The target is a transcriptional regulator from Herbaspirillum.

Target sequence: MTLIDYLNSVPMDRRAALAAYCETSFDYLRQIGYGNRPCSPLIAVCLERASQGLITRKDLFPNDWARLWPELDDKQD

Starting nanobody binder, numbered sequentially along the chain: QVQLQESGGGLVQAGGSLRLSCAASGSSIRNMMVGWYRQAPGKQREFVAISIDGKAAYAGSVKGRFTISRDNAKNTVYLQMNSLEPEDTAVYYCNVEIRLVNYWGQGTQVTVSA

This is the structural model for those sequences.
């Protein structure tokens, strides 16, 4: 599921809640989804938690997630 | 089956305070997204407050005046409303999201008189 698909699925009366939780605007979240704005680690954590894993930190930081969140790396023992 | 029951609404003078409660049954609210929404006559339901994992966020119109909290032992969500204004008059709904399913209470009326 893409970030844009997730954001479009959010009911209209819950969009302000999601944006406030992510400490941004809903439009900024859409711009991240379109690739026009960078995602921050804070927004990535908030999106993962609010979407209950439909959108993950790994999805939003495909090249950097292991360095940002070493605890998510399955190669750790 | 998850059920939510709001209480604590009523009539209050402007500048007053109320505390809303939302008792959940059928599932634990621990680690779940909980929230409060409100709907005034003729308006769309709007976000008031949410909380996940101890982090809370508020609508701009209530920030600094309202506080969401929860008591996991009582499986209950609260909304402390201070410095109430007539514009806060609405039916207030408790919401819990569990596995992406949203549950809503019946609502409790809050009326703030000038």
């Amino acid at each position: 599921m893409t970030l844009i698909d997730y954001l479009n699925s959010v009911p209209m009366d819950r969009r302000a809640a999601l944006a406030a939780y992510c400490e941004t605007s809903f439009d900024y979240l859409r711009q991240i989804g379109y690739g026009n704005r960078p995602c921050s680690p804070l927004i990535a954590v908030c999106l993962e938690r609010a979407s209950q894993g439909l959108i993950t930190r790994k999805d939003l930081f495909p090249n950097d997630w292991a360095r940002l969140w070493p605890e998510l790396d399955d190669k750790q023992d | 089956q998850v059920q939510l029951q709001e209480s604590g609404g009523g009539l209050v003078q402007a500048g007053g305070s109320l505390r809303l409660s939302c008792a959940a049954s059928g599932s634990s609210i621990r680690n779940m997204m909980v929230g409060w929404y409100r709907q005034a006559p003729g308006k769309q339901r709007e976000f008031v407050a949410i909380s996940i994992d101890g982090k809370a966020a508020y609508a701009g119109s209530v920030k600094g005046r309202f506080t969401i909290s929860r008591d996991n032992a009582k499986n209950t969500v609260y909304l402390q409303m201070n410095s109430l204004e007539p514009e806060d008059t609405a039916v207030y709904y408790c919401n819990v999201e569990i596995r992406l399913v949203n549950y809503w209470g019946q609502g409790t009326q809050v009326t703030v008189s000038a």

Every structure here is computed, and every verdict on binding is a prediction drawn from a modeled interface rather than a measurement.

## Trial 1: positions 52 and 102

Together, Ile52→Tyr in CDR2 and Asn102→Tyr in CDR3 are predicted to strengthen binding over the starting design. Ile52 rests on target Tyr21 and Ala50, whereas Tyr52 lies against target Tyr21, Arg49 and Gln52 and adds a backbone hydrogen bond with Tyr21. Position 102 trades a hydrogen bond to target Arg14 for packing that extends to target Pro11. Broader coverage may help, though neither swap can be credited alone. Both enter the running best.

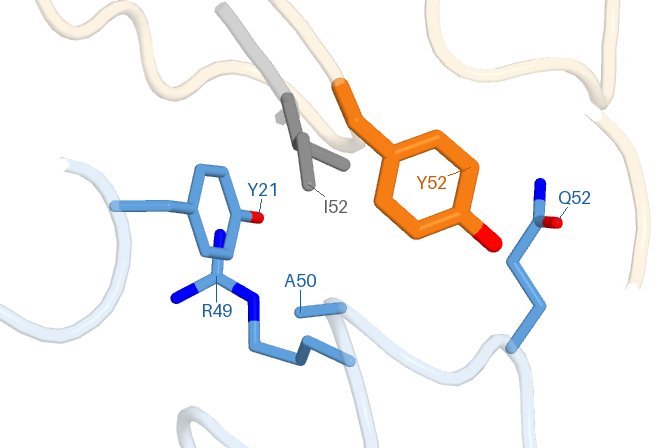
Ile52→Tyr beside target Tyr21, Arg49, Ala50 and Gln52, with the old side chain gray, the new one orange and target residues blue. Here and below, any dashes link polar atoms that lie close in one sampled model; a bond that most other predictions lack is treated as absent in the text.

## Trial 2: positions 52 and 53

Tyr52→Val with Asp53→Thr, both in CDR2, is predicted to be harmless but no improvement. Val52 keeps only its contacts with target Tyr21. Thr53 gives up the salt bridge and backbone hydrogen bond to target Arg49, but hydrogen-bonds to target Tyr21. Gains and losses may cancel, and the running best stays.

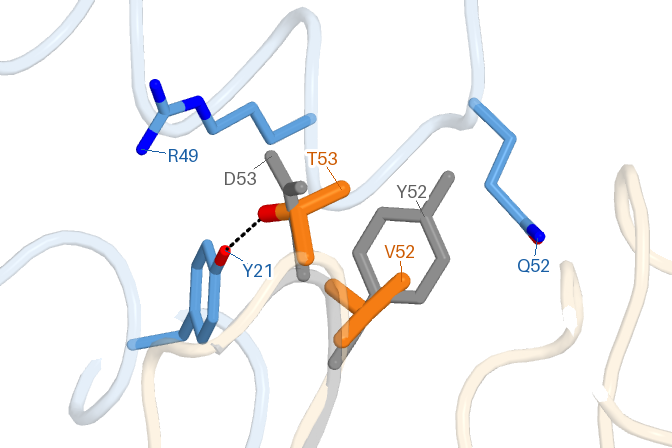
Tyr52→Val and Asp53→Thr with target Tyr21, Arg49 and Gln52.

## Trial 3: position 33

Met33→Arg in CDR1 is computed to be highly unfavorable and is dropped. Methionine lies against the small, nonpolar target Ala50. With arginine, the binder has no reliable placement, so we can only infer that a long, charged side chain suits this spot poorly.

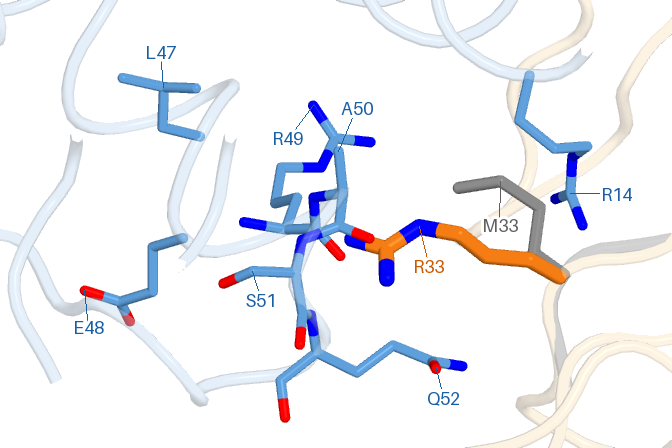
Met33→Arg laid onto the earlier design's pose, near target Arg14, Arg49, Ala50 and Gln52.

## Trial 4: positions 31 and 50

Asn31→Arg in CDR1 and Ile50→Phe in CDR2 are together predicted to weaken binding greatly. Position 31 keeps its backbone hydrogen bond with target Gln52. Phe50 adds target Arg14 to isoleucine's partners, Ala17 and Tyr21, but binder Asp53 loses packing and a backbone hydrogen bond with target Arg49. The ring may push the surfaces out of register, although Arg31 could also be responsible. Neither is kept.

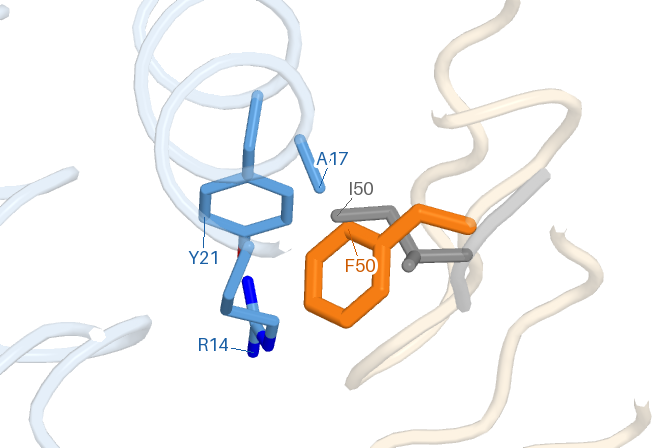
Ile50→Phe with target Arg14, Ala17 and Tyr21.

## Trial 5: position 53

Asp53→Leu is predicted to be harmful and is set aside. Leucine still touches target Arg49, but the salt bridge and backbone hydrogen bond disappear. Unlike threonine in trial 2, it offers no replacement hydrogen bond, which suggests that a polar side chain fits better here.

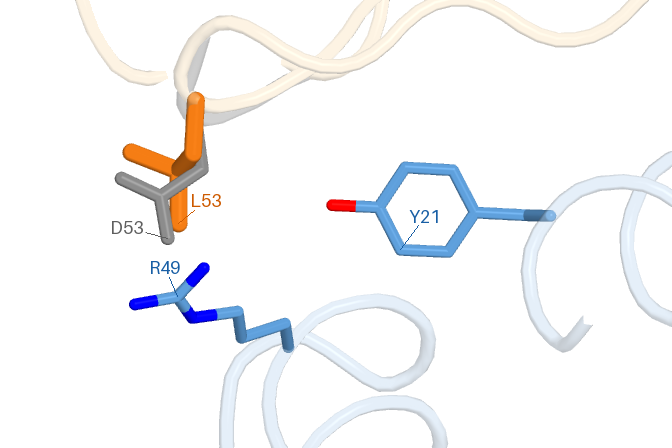
Asp53→Leu with target Tyr21 and Arg49.

## Trial 6: position 33

Met33→Ile is computed to be favorable and joins the running best. Isoleucine keeps the contact with target Ala50 and adds target Gln52. A branched, less flexible hydrophobic side chain may fill this space more snugly, enough to outweigh the hydrogen bonds that binder Tyr37 and Asn95 lose with target Arg14.

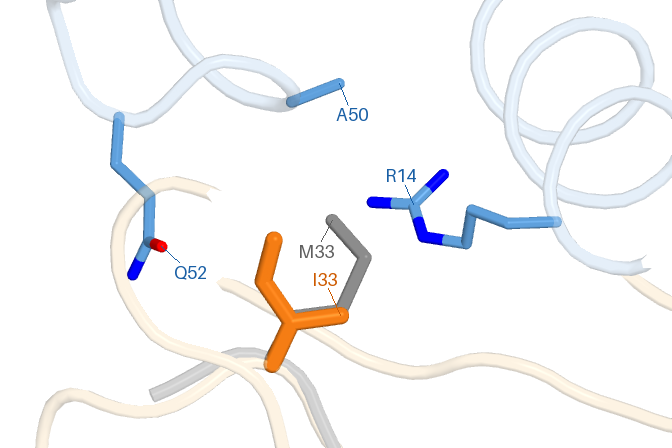
Met33→Ile with target Arg14, Ala50 and Gln52.

## Trial 7: positions 32 and 52

Combining Met32→Ile in CDR1 with Tyr52→Phe is predicted to be very harmful. Met32 only grazes target Gln52, and Ile32 makes no lasting contact. Phe52 also leaves target Gln52, while binder Asn31 and Asp53 lose their backbone hydrogen bonds to the target. Either swap could be unsettling the loops, and both are discarded.

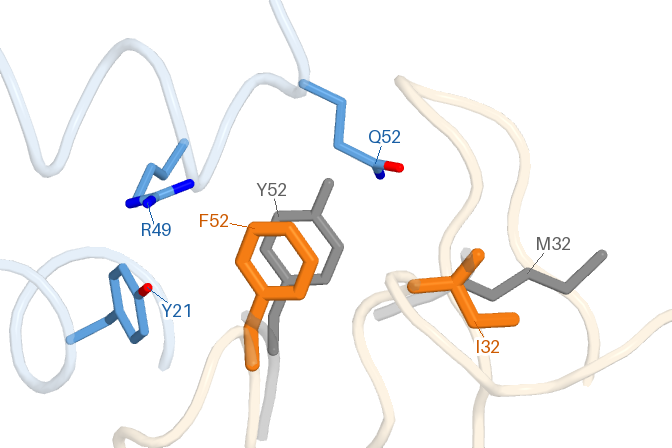
Tyr52→Phe and Met32→Ile with target Tyr21, Arg49 and Gln52.

## Trial 8: positions 99 and 102

The CDR3 pair Arg99→Gly and Tyr102→Asn is predicted to weaken binding sharply. Arg99 hydrogen-bonds with target Gln52 and lies along target Leu54, whereas glycine holds neither and may loosen the loop. Asn102 regains a hydrogen bond to target Arg14 but gives up the ring's packing there and on target Pro11. Both losses plausibly matter, and the running best stands.

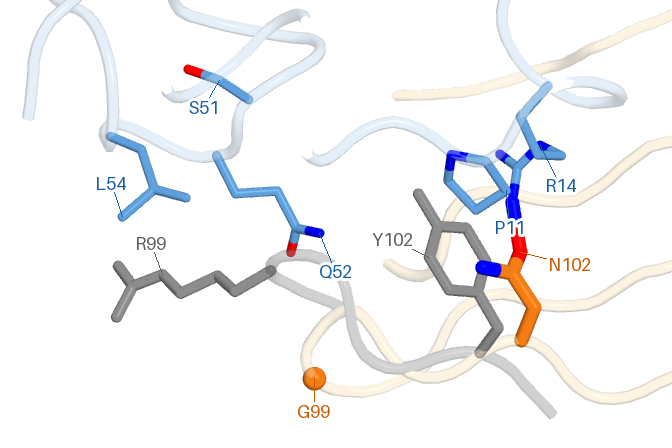
Tyr102→Asn and Arg99→Gly with target Pro11, Arg14, Gln52 and Leu54.

## Trial 9: positions 55 and 102

Lys55→Tyr in CDR2, together with Tyr102→Glu, is computed to be strongly unfavorable. In the running best, Lys55 forms a salt bridge with target Glu23 and both touches and hydrogen-bonds to target Tyr21, while Tyr102 covers target Pro11 and Arg14. The variant yields no trustworthy arrangement, so contacts cannot tell us which swap does the damage. Neither goes forward.

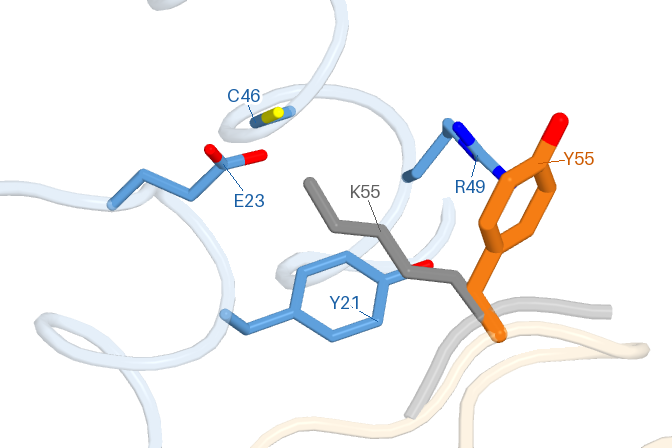
Lys55→Tyr laid onto the earlier design's pose, near target Tyr21, Glu23, Cys46 and Arg49.

## Trial 10: position 52

Tyr52→Leu is predicted to weaken binding, so tyrosine stays. Leucine still meets target Tyr21 and Arg49, but loses target Gln52 and the backbone hydrogen bond with Tyr21. Neighboring binder Asp53 loses its backbone hydrogen bond too. Being hydrophobic is apparently not enough at this position.

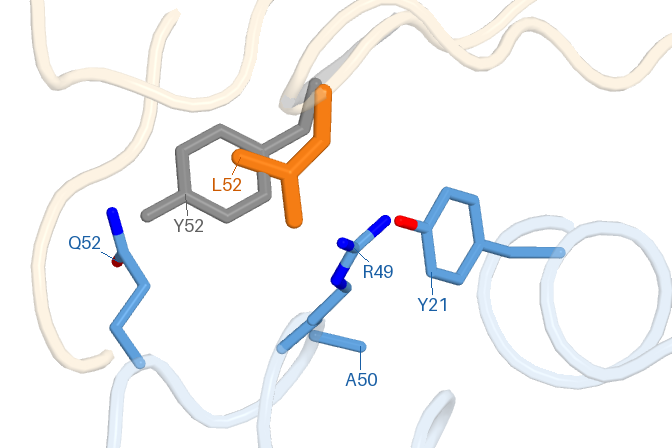
Tyr52→Leu with target Tyr21, Arg49, Ala50 and Gln52.

## Trial 11: position 58

Tyr58→Leu in CDR2 is predicted to be harmless, with no real gain, and is not adopted. Both side chains merely brush target Ala20. A position at the rim of the interface probably has little to win or lose.

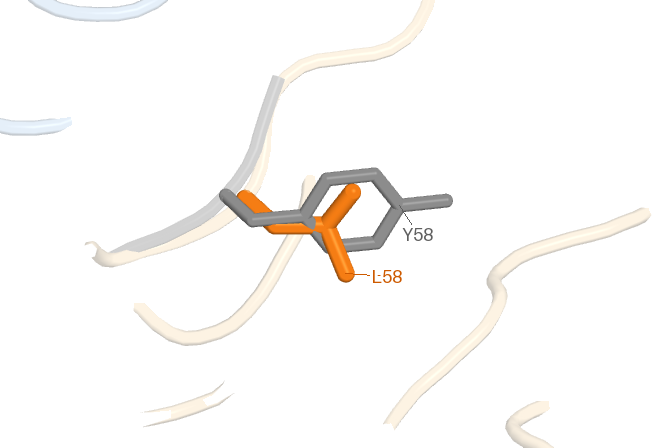
Tyr58→Leu, with no target residue close enough to be drawn.

## Trial 12: position 97

For Glu97→Arg in CDR3, the computed effect is severely unfavorable, and the swap is rejected. Glutamate forms a salt bridge with target Arg14. Reversing the charge would put two positive groups together, a likely reason why the variant finds no dependable position on the target.

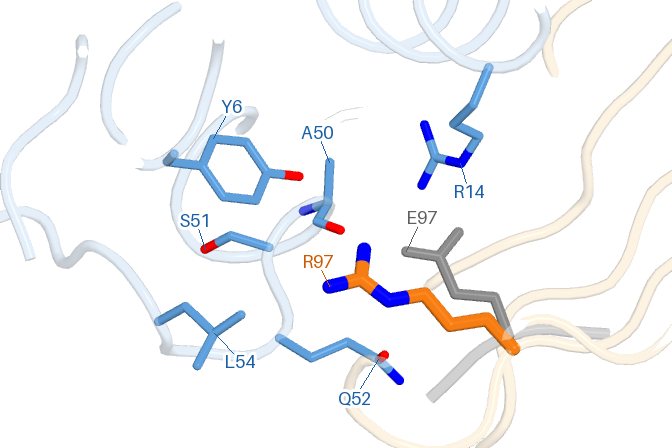
Glu97→Arg laid onto the earlier design's pose, near target Tyr6, Arg14, Gln52 and Leu54.

## Trial 13: position 52

On its own, Tyr52→Phe is predicted to be harmful and is not kept. Phenylalanine lacks only the hydroxyl and preserves the contacts with target Tyr21, Arg49 and Gln52, so these do not explain the decline. The drop is smaller than in trial 7, suggesting that Met32→Ile adds to the harm there.

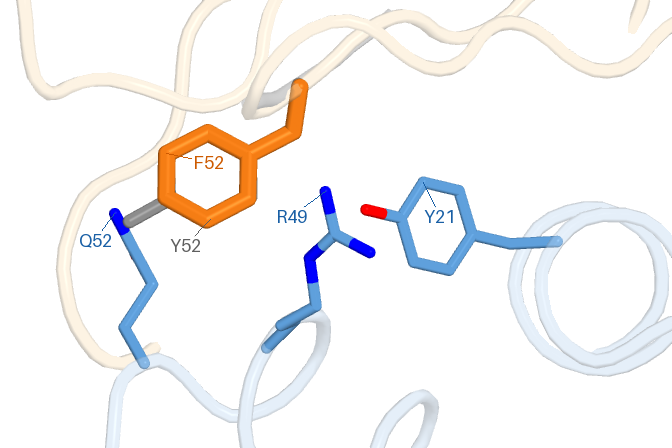
Tyr52→Phe with target Tyr21, Arg49 and Gln52.

## Trial 14: position 102

Tyr102→Trp is computed to be unfavorable, leaving the running best unchanged. Tryptophan stays against target Arg14 but loses target Pro11. Aromatic rings often pack well on both arginine and proline, yet the larger ring seems unable to sit where it serves both.

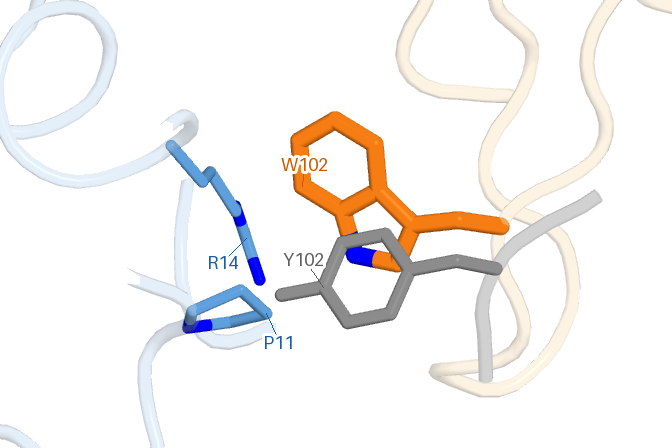
Tyr102→Trp with target Pro11 and Arg14.

## Trial 15: position 97

Shortening the acid with Glu97→Asp is predicted to weaken binding, so glutamate remains. The salt bridge to target Arg14 survives. Aspartate is one carbon shorter and may reach its partner with poorer geometry, although the contacts themselves show no difference.

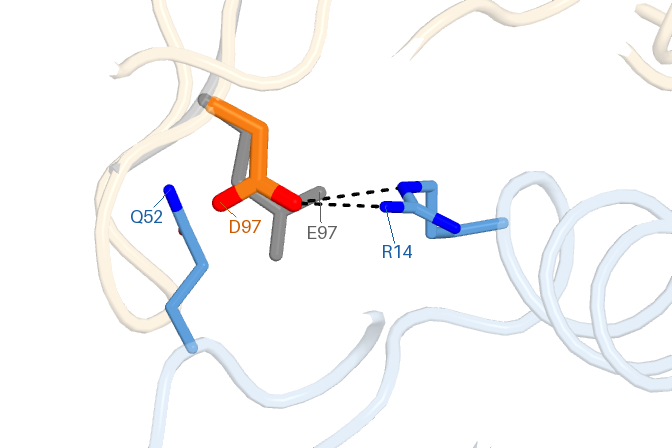
Glu97→Asp with target Arg14 and Gln52.

## Trial 16: position 52

Tyr52→Val, this time alone and with Ile33 present, is predicted to be helpful and enters the running best. Valine sits against target Tyr21 and Arg49, giving up target Gln52 and the backbone hydrogen bond. Elsewhere, binder Tyr37 meets target Asp13, binder Ala57 meets target Tyr21, and binder Ile50 exchanges target Tyr21 for Arg14.

Leucine has the same direct partners in trial 10 and fares worse, so those contacts cannot explain the gain. Valine's compact shape may let the surrounding surface settle more closely.

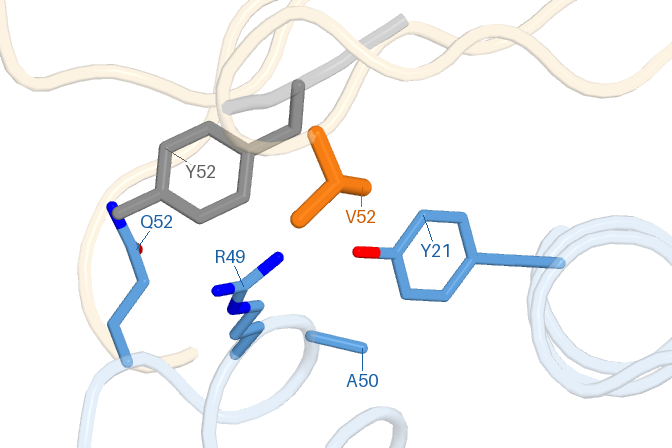
Tyr52→Val with target Tyr21, Arg49, Ala50 and Gln52.

## Trial 17: position 55

Lys55→Asn is predicted to be neutral, and lysine is retained. Asparagine loses the salt bridge with target Glu23 and the hydrogen bond to target Tyr21, which it now hardly reaches. These interactions may be worth little, as is common when water competes for exposed charges.

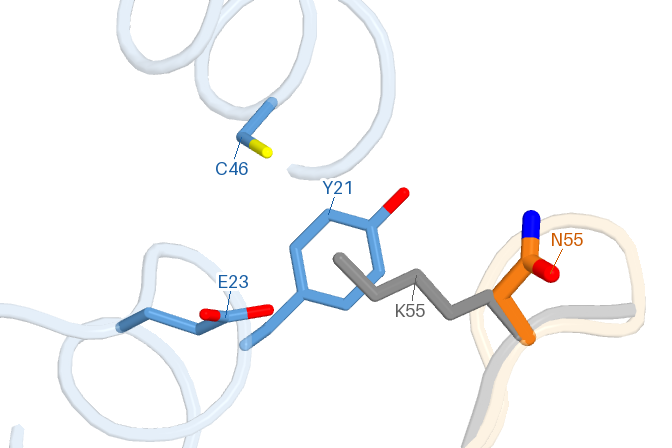
Lys55→Asn with target Tyr21, Glu23 and Cys46.

## Trial 18: positions 97 and 100

Glu97→Tyr with Leu100→Phe, both in CDR3, is predicted to be very harmful. Tyr97 lies against target Arg14 but cannot replace the salt bridge. Phe100 keeps target Leu54 and loses target Tyr6. The missing charge fits the harm seen in trial 12, though phenylalanine may share the blame. Neither swap is kept.

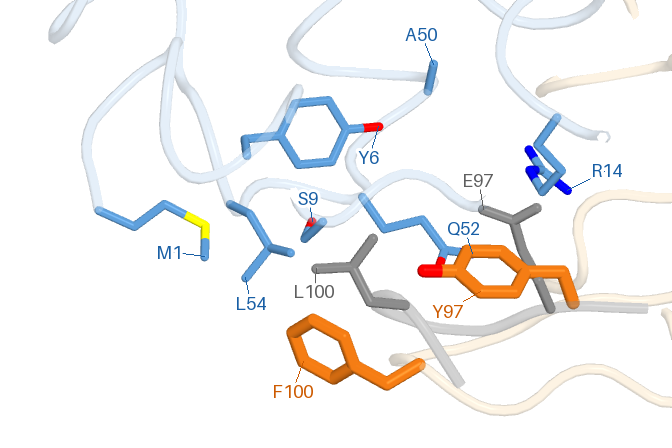
Leu100→Phe and Glu97→Tyr with target Tyr6, Arg14 and Leu54.

## What the predictions favor

The overall best design comes from trial 16 and carries Met33→Ile, Ile52→Val and Asn102→Tyr. It is predicted to bind far more strongly than the start, with a confidently modeled interface.

Final sequence: QVQLQESGGGLVQAGGSLRLSCAASGSSIRNMIVGWYRQAPGKQREFVAISVDGKAAYAGSVKGRFTISRDNAKNTVYLQMNSLEPEDTAVYYCNVEIRLVYYWGQGTQVTVSA

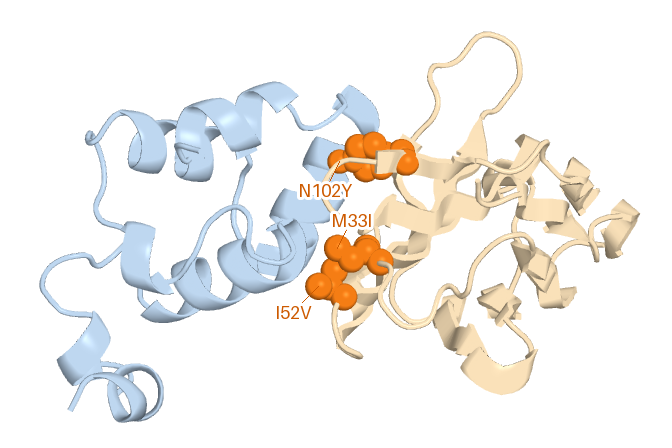
The whole final complex, with the target pale blue, the binder pale orange and side chains that differ from the start as orange spheres.

Around target Arg14, the predictions favor glutamate at binder position 97 for a salt bridge, and tyrosine at 102, which also covers target Pro11. Target Ala50 and Gln52 suit a branched hydrophobic residue at 33. Against target Tyr21 and Arg49, compact valine does best at 52, followed by tyrosine, and position 53 appears to prefer a polar side chain.

Binder Arg99 and Leu100 cover target Leu54, and binder Ile50 rests on target Arg14 and Ala17. These are worth preserving, though each is changed only in a paired swap. The framework contributes too, with binder Arg45 pairing with target Asp13 and binder Phe47 lying on target Ala16, Ala17 and Ala20, but no trial tests them. Position 55 tolerates asparagine and 58 tolerates leucine.

The predictions argue against arginine at 33 or 97, a shorter acid at 97, leucine at 53, leucine or phenylalanine at 52, and tryptophan at 102. They favor side chains that fit their own patch of the target over added bulk.